A binder for this site on an archaeal SWIM-type domain-containing protein had to meet several kinds of chemistry at once. A short helix presented aromatic and aliphatic side chains, the neighbouring loops offered small polar residues and backbone groups, and charged residues lay around them. Covering nonpolar surface is generally favourable, but a polar group covered along with it loses water and needs a new partner.

The target sequence: MTTEEFKRNKRKVFKRIKSEEELDESLEKSIIEAYGSRGKRAIEVVKSGRVRRDKKRWFVQGREKEYEIVESHCSCYDYVLNIATGKADVDMCYHALAKNIQELLDMQ

The starting design, a 63-residue minibinder of two helices joined by a loop: GKEAERRRRRRELAEGFRRLFKKIKKLKRAMIKRGEEDLEPIDEFAKSAERTFSELLEEIEEQ

Folding the sequences together gives this model.
Amino acid sequence: MTTEEFKRNKRKVFKRIKSEEELDESLEKSIIEAYGSRGKRAIEVVKSGRVRRDKKRWFVQGREKEYEIVESHCSCYDYVLNIATGKADVDMCYHALAKNIQELLDMQ
Amino acid sequence: GKEAERRRRRRELAEGFRRLFKKIKKLKRAMIKRGEEDLEPIDEFAKSAERTFSELLEEIEEQ
Repeated sequence: MTTEEFKRNKRKVFKRIKSEEELDESLEKSIIEAYGSRGKRAIEVVKSGRVRRDKKRWFVQGREKEYEIVESHCSCYDYVLNIATGKADVDMCYHALAKNIQELLDMQ
Repeated sequence: GKEAERRRRRRELAEGFRRLFKKIKKLKRAMIKRGEEDLEPIDEFAKSAERTFSELLEEIEEQ
């Protein structure tokens, strides 16, 4: 997926999340189209209740530890090695993506 | 060889960490500019990022 294609897909996805009260099947497919396997894993995290908020702080339960998320940033291996370096074509690991989905859903 | 691969991995990790720390600093400055009174989230995130970097470096040195 090209950088411009990703940006278009991301804009559509997040616009829909802001306007809808839940993740329907169509929206989930759009998330996966934009983010691939990270999108699928993020949806699973949201649906299983693994995103936690404590006042202004956000946490996501990973496989072995909980990760704090600030905006779109995470300290997990995927974020540091692939996202922050620009190797991946997407802007978030699945932990950060899950938090940003949940945050918007909570605002409804 | 193994030594050259370790150097490449360390360089790659250092580059990723440098980019992450730049993002953290930029975000913290933005939070201060818009009047955020509670900086604990970004400060704790920075500490977590430093621990992850250290852990990854140790793993590379052990290989």

All structures and binding outcomes here were computed, and none was confirmed by experiment. In each round a script made one or more replacements in the binder, and the variant was compared with the running best.

Round 1 tried L20V/R34H, which was predicted to bind worse than the starting design. On the binder's first helix, Leu20 had rested against target Tyr79, and valine kept that contact while adding Val80. Binder Arg34 had only grazed target Glu71, and histidine found no lasting partner. Valine's shorter reach and poorer fit to a helix may have mattered, but the two replacements could not be separated.

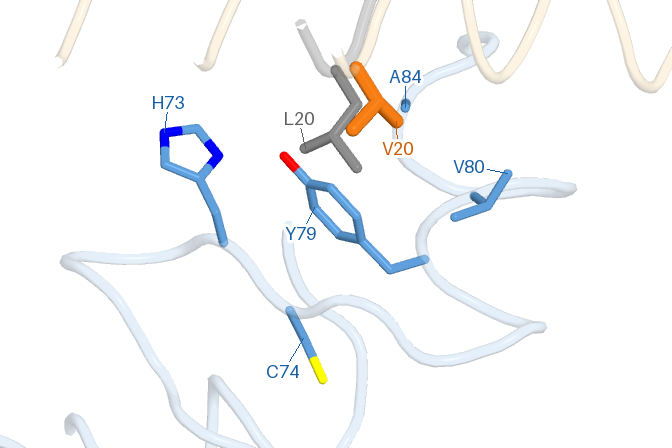
L20V, with the old side chain in gray, the new one in orange, and target residues including His73, Tyr79 and Val80 in blue. Throughout, dashed lines are the polar contacts of just the one model drawn; the text counts only contacts that most of the models share.

In round 2, L20K/F45S was predicted to impair binding severely. Phe45, on the binder's second helix, had covered target Val70, His73 and Cys74, while Leu20 met Tyr79. The variant could not be placed reliably on the target, plausibly because each helix had exchanged a large nonpolar side chain for a polar one.

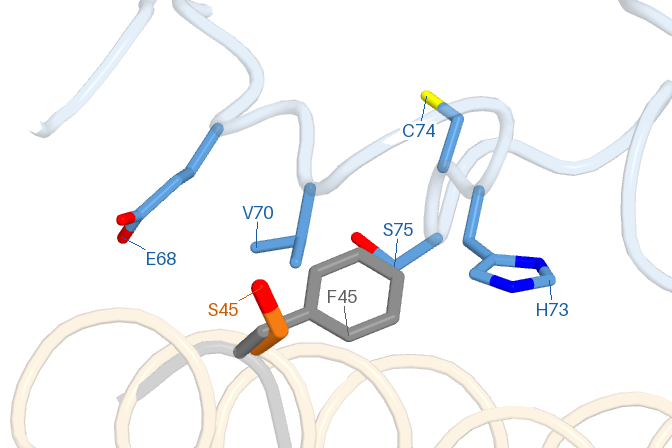
F45S, with the variant laid onto the earlier pose, beside target Val70, His73 and Cys74.

The pair E12W/R19Y, in round 3, left predicted binding about the same. On the first helix, Trp12 traded the glutamate's salt bridge with target Lys87 for packing against Leu81, Thr85 and Lys87. Binder Tyr19 still touched target Ala84 but lacked the arginine's hydrogen bond to the Thr85 backbone. Added packing may have offset the lost polar interactions, and the starting design stayed.

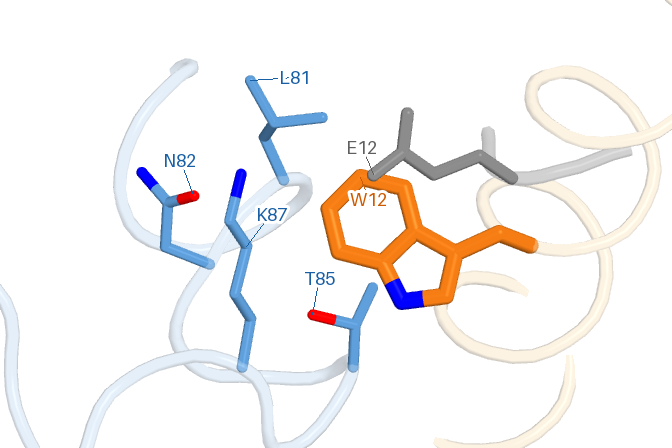
E12W beside target Leu81, Thr85 and Lys87.

Round 4 brought E12P/L20R, and the variant was predicted to bind far worse. No dependable arrangement of the complex emerged. Proline removed the binder's charged partner for target Lys87 and probably disturbed the first helix, while arginine put a charge where leucine had lain against target Tyr79.

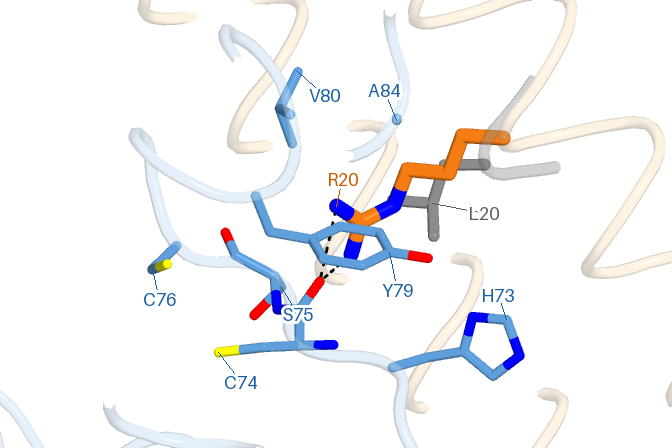
L20R with target His73, Tyr79, Val80 and Ala84.

With L20P/E59D, round 5 gave a design predicted to bind worse. Binder Pro20 touched target Ala84 instead of Tyr79, and Asp59, on the second helix, lost the glutamate's faint contact with target Tyr77. The salt bridge from binder Glu12 to target Lys87 also disappeared. Proline cannot donate a backbone hydrogen bond, so a distorted helix was one likely cost.

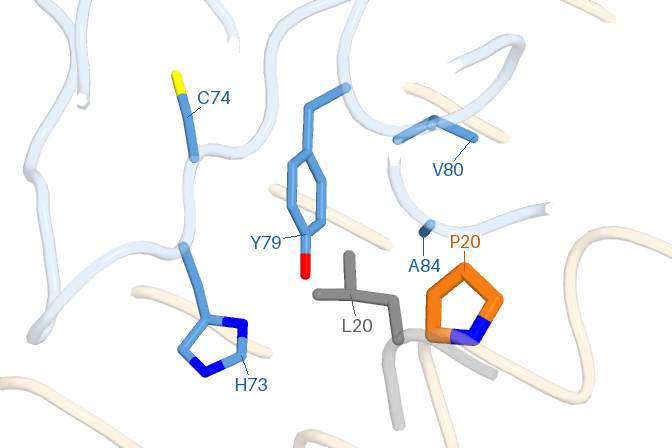
L20P with target Tyr79, Val80 and Ala84.

Round 6 made the single replacement A49V, which was predicted to improve binding greatly. On the second helix, Ala49 had scarcely reached target Ser75, whereas valine packed against it. Binder Leu20 also gained target His73, although Phe45 lost Cys74, and binder Pro41 moved from target Arg57 to Lys56. The extra methyl groups probably filled a gap over the target loop, a reminder that a polar residue can also serve as a packing surface. This variant became the running best.

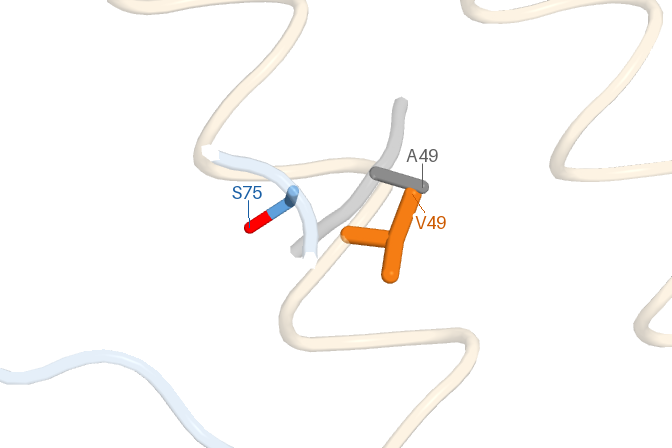
A49V beside target Ser75.

In round 7, L13I/L56Q made no appreciable difference to predicted binding. Both binder leucines, one on each helix, had leaned on target Tyr77, and so did their replacements. Gln56 added a hydrogen bond to the backbone of target Ser75, and binder Thr52 and Glu59 bonded to Ser75 and Tyr77, respectively. Such bonds may only have repaid the cost of displacing water. The pair was not kept.

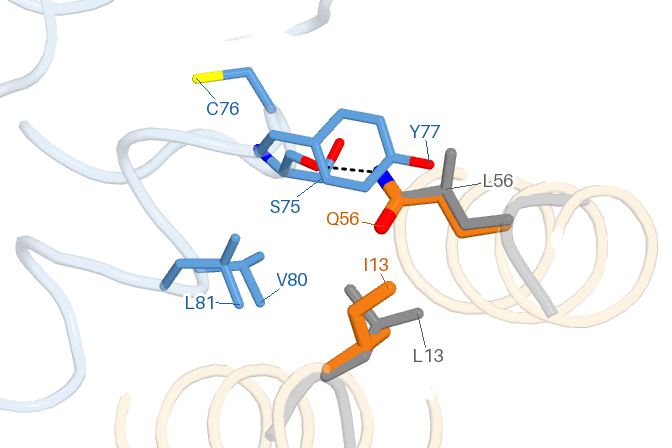
L13I/L56Q with target Ser75, Tyr77, Val80 and Leu81.

Round 8 tested L56P alone, and it was predicted to impair binding. Proline lost the leucine's hold on target Tyr77, and binder Val49, two turns earlier, came away from target Ser75. That more distant loss suggested that proline had disturbed the shape or seating of the second helix.

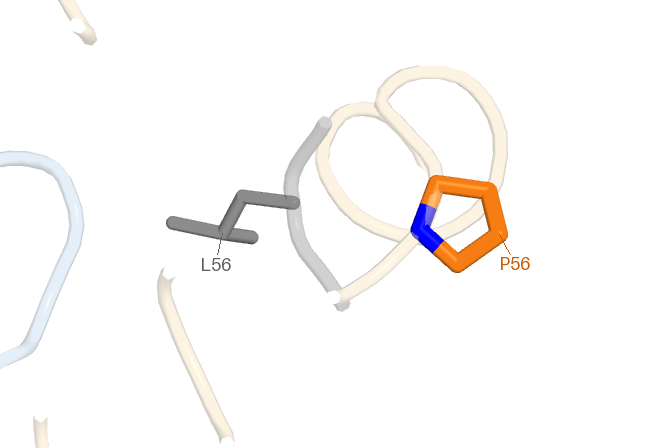
L56P, with the old binder laid onto the new pose and no target residue near enough to draw.

K23L followed in round 9 and was predicted to bind much worse. Lys23, on the first helix, had lain against target His73 and Ala84, while leucine reached only His73. This small change in contacts did not explain so large an effect. Lysine's long, flexible chain and water-compatible tip may have suited the position better than a branched hydrocarbon.

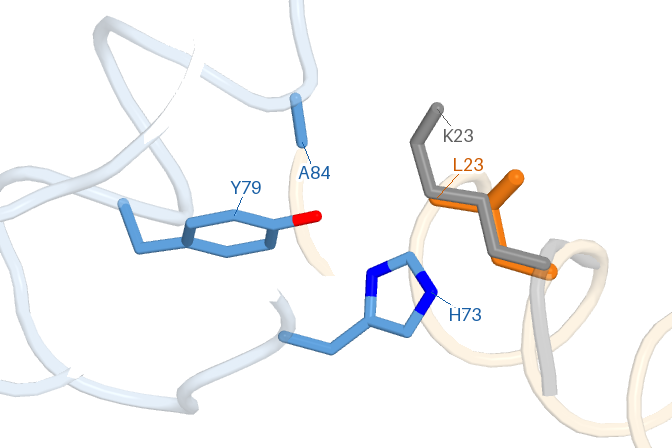
K23L with target His73, Tyr79 and Ala84.

Round 10 combined L20I/V49Q, which was predicted to impair binding sharply. Binder Leu20 had touched target His73, Ser75 and Tyr79, but isoleucine met Tyr79, Val80 and Ala84. Binder Gln49 stayed on target Ser75 and formed a hydrogen bond to the Cys74 backbone. That bond did not rescue the design, perhaps because close nonpolar fit had been lost at one or both positions.

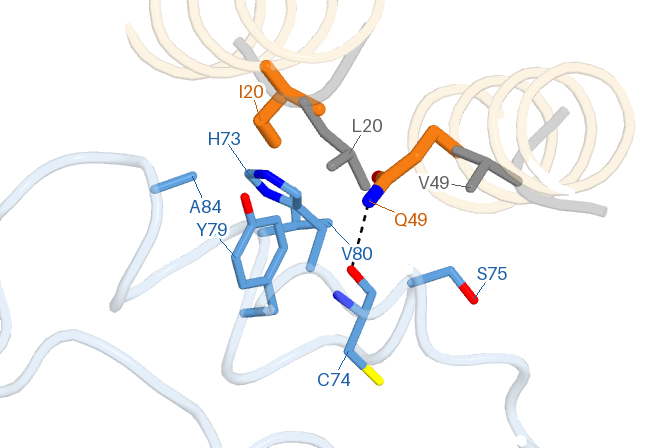
L20I/V49Q with target His73, Cys74, Ser75 and Tyr79.

The round 11 variant, L20K/L56V, was predicted to bind worse. Binder Lys20 kept target Tyr79 and gained Ala84 but left His73 and Ser75, while binder Val56 touched target Leu81 as well as Tyr77. The whole binder shifted, possibly to accommodate a charge in a formerly nonpolar contact, though neither replacement was isolated.

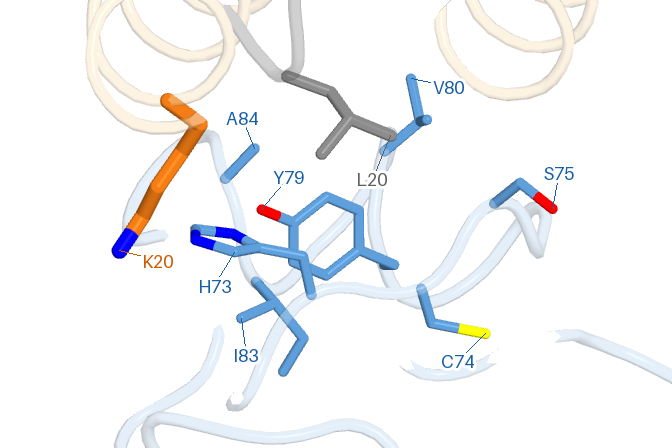
L20K with target His73, Ser75, Tyr79 and Ala84.

In round 12, E12P/L56P was predicted to impair binding. Binder Glu12 had packed against target Leu81 and paired with Lys87, and Pro12 merely brushed them. Binder Pro56 likewise kept only a trace of the contact with target Tyr77. Since L56P had been unfavourable alone, the result said little about position 12.

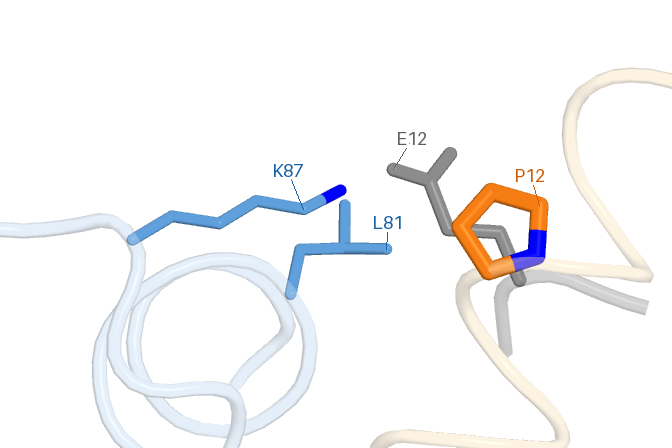
E12P beside target Leu81 and Lys87.

Round 13 introduced F45W/L56Q, with predicted binding essentially unchanged. Binder Trp45 covered target Glu68, Val70 and His73, just as phenylalanine had, and Gln56 again bonded to the target's Ser75 backbone while touching Tyr77. The site apparently accepted a larger aromatic ring without rewarding it, and the A49V design remained the running best.

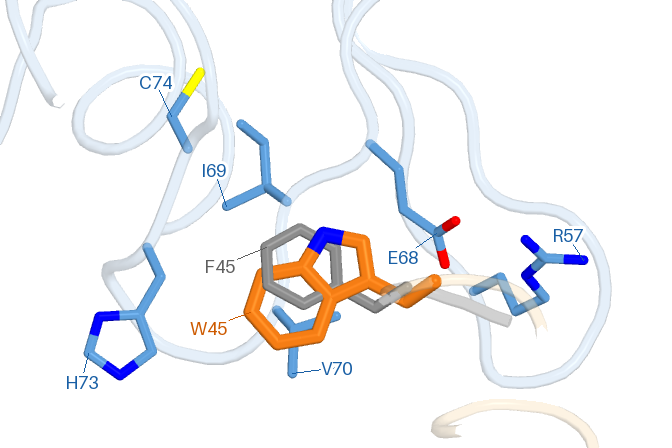
F45W with target Glu68, Val70 and His73.

L27V/M31Y, in round 14, was predicted to bind better. Late in the first helix, Val27 preserved the leucine's contact with target Glu71, and Tyr31 lightly touched target Val70 where methionine had had no regular partner. The binder also shifted: its Leu13 moved from target Tyr77 to Leu81, its Arg19 bonded to the backbone of target Ala84, and its Leu20 packed against that alanine. The gain may have come from this reseating, since the local contacts changed little. Neither replacement could be credited alone, and both joined the running best.

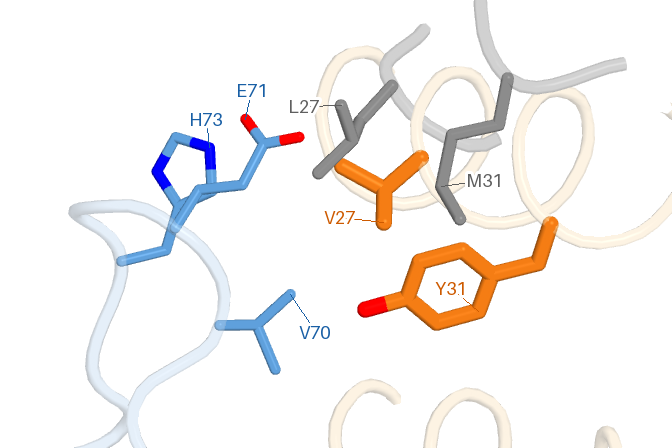
L27V/M31Y with target Val70, Glu71 and His73.

Round 15 tried R19L/T52R, which was predicted to bind about equally well. Binder Leu19 packed against target Ala84 and Thr85 but could not form arginine's hydrogen bonds to their backbone. On the second helix, Arg52 kept threonine's bond to the target's Ser75 backbone, left Tyr77 and Val80, and bonded to Tyr67, while bringing its positive charge close to target Lys65. Gains and losses seemed to cancel, and the pair was set aside.

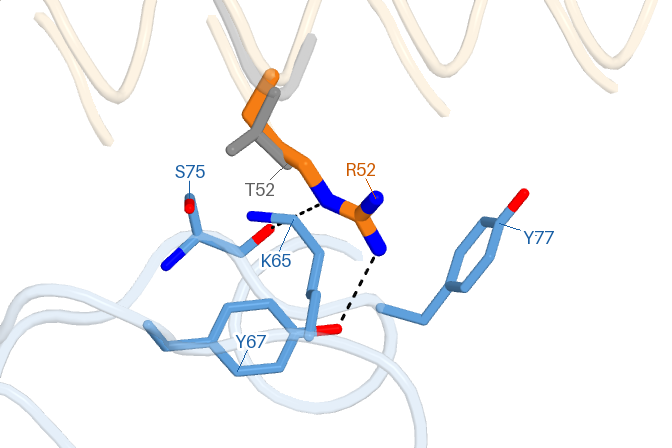
T52R, with the old binder laid onto the new pose, beside target Lys65, Tyr67, Ser75 and Tyr77.

In round 16, G16F/L20A was predicted to bind far worse. On the first helix, Gly16 had hardly touched the target, and phenylalanine reached its Leu81, Thr85 and Lys87. Binder Ala20, however, gave up target His73 and Tyr79 and only skimmed Ala84, whose backbone also lost its bond from binder Arg19. A hollow at position 20, a wedge at position 16, or both could have been responsible.

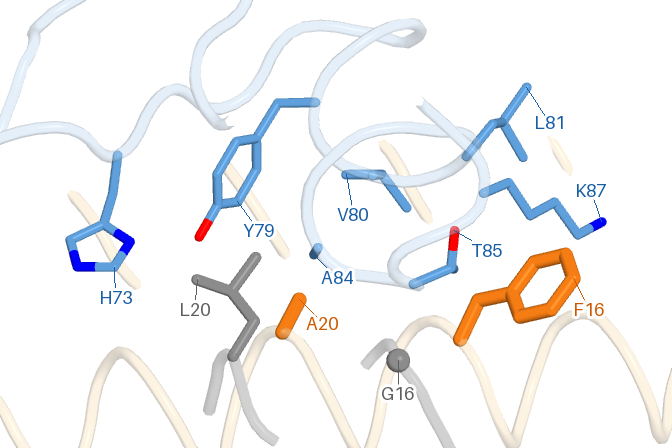
G16F/L20A with target His73, Tyr79, Leu81, Ala84, Thr85 and Lys87.

Round 17 made the replacement R6K, and predicted binding stayed level. Neither side chain, near the start of the first helix, engaged the target consistently, and the charge was conserved. The running best kept its arginine.

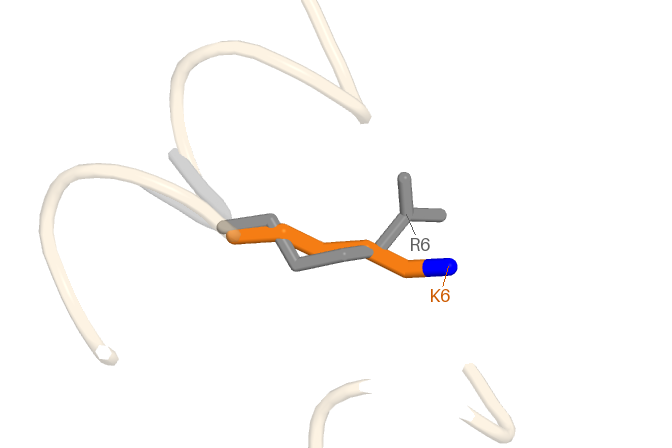
R6K, with no target residue close enough to be shown.

In round 18, L56Q by itself had little effect on predicted binding. Binder Leu56 had contacted target Tyr77, Val80 and Leu81. Glutamine retained Tyr77 and bonded to the Ser75 backbone as the binder shifted. A polar bond apparently compensated for lost packing, in keeping with the earlier glutamine variants, and the replacement was not adopted.

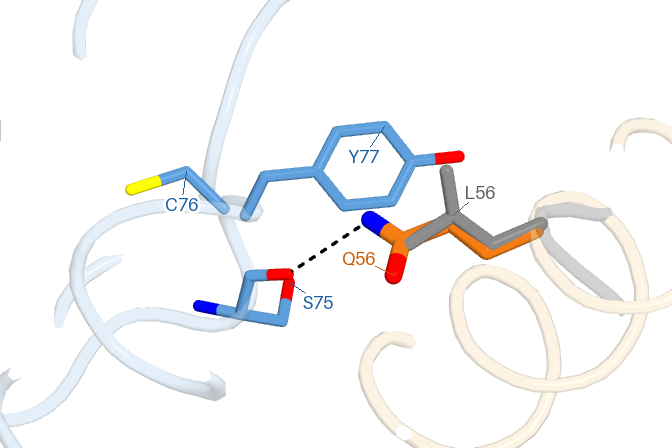
L56Q, with the old binder laid onto the new pose, beside target Ser75, Cys76 and Tyr77.

The best design overall was that of round 14, carrying L27V/M31Y/A49V. Its interface was modelled with confidence, and it was predicted to bind far better than the starting design.

Its sequence: GKEAERRRRRRELAEGFRRLFKKIKKVKRAYIKRGEEDLEPIDEFAKSVERTFSELLEEIEEQ

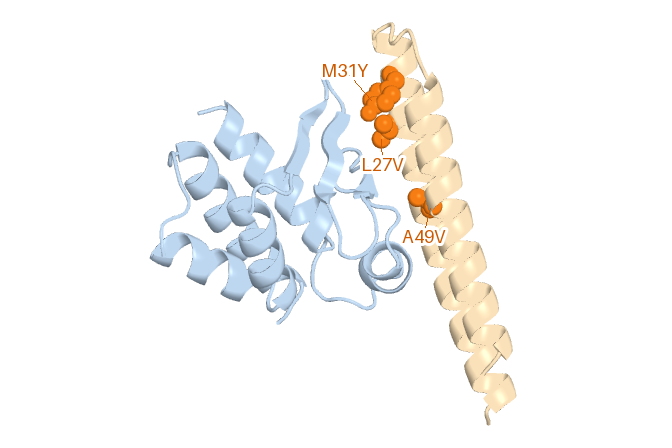
The whole final complex, with the target in pale blue, the binder in pale orange and the L27V/M31Y/A49V side chains as orange spheres.

The predictions favoured closely fitted nonpolar side chains from both binder helices. The clearest gain was Val49 against target Ser75, where alanine seemed too small. Binder Leu20 lay against target His73, Tyr79 and Ala84, and every variant that replaced it fared worse, although each carried a second replacement. Binder position 45 suited an aromatic ring, phenylalanine or tryptophan, over target Val70 and His73. Beside that histidine, binder Lys23 was strongly preferred to leucine, so greater hydrophobicity was no general remedy. Binder Val27 and Tyr31 were favoured as a pair near target Glu71 and Val70.

There was more latitude elsewhere. Binder position 56 accepted leucine or glutamine against target Tyr77, and positions 12, 19 and 52 tolerated paired replacements that exchanged one interaction for another. The predictions argued against proline in the contacting helices, against shrinking or charging position 20, and, on the evidence of paired replacements, against polar side chains at positions 45 and 49. Added hydrogen bonds were no guarantee of better predicted binding, and the safer course was to preserve the packing around target His73, Ser75 and Tyr79.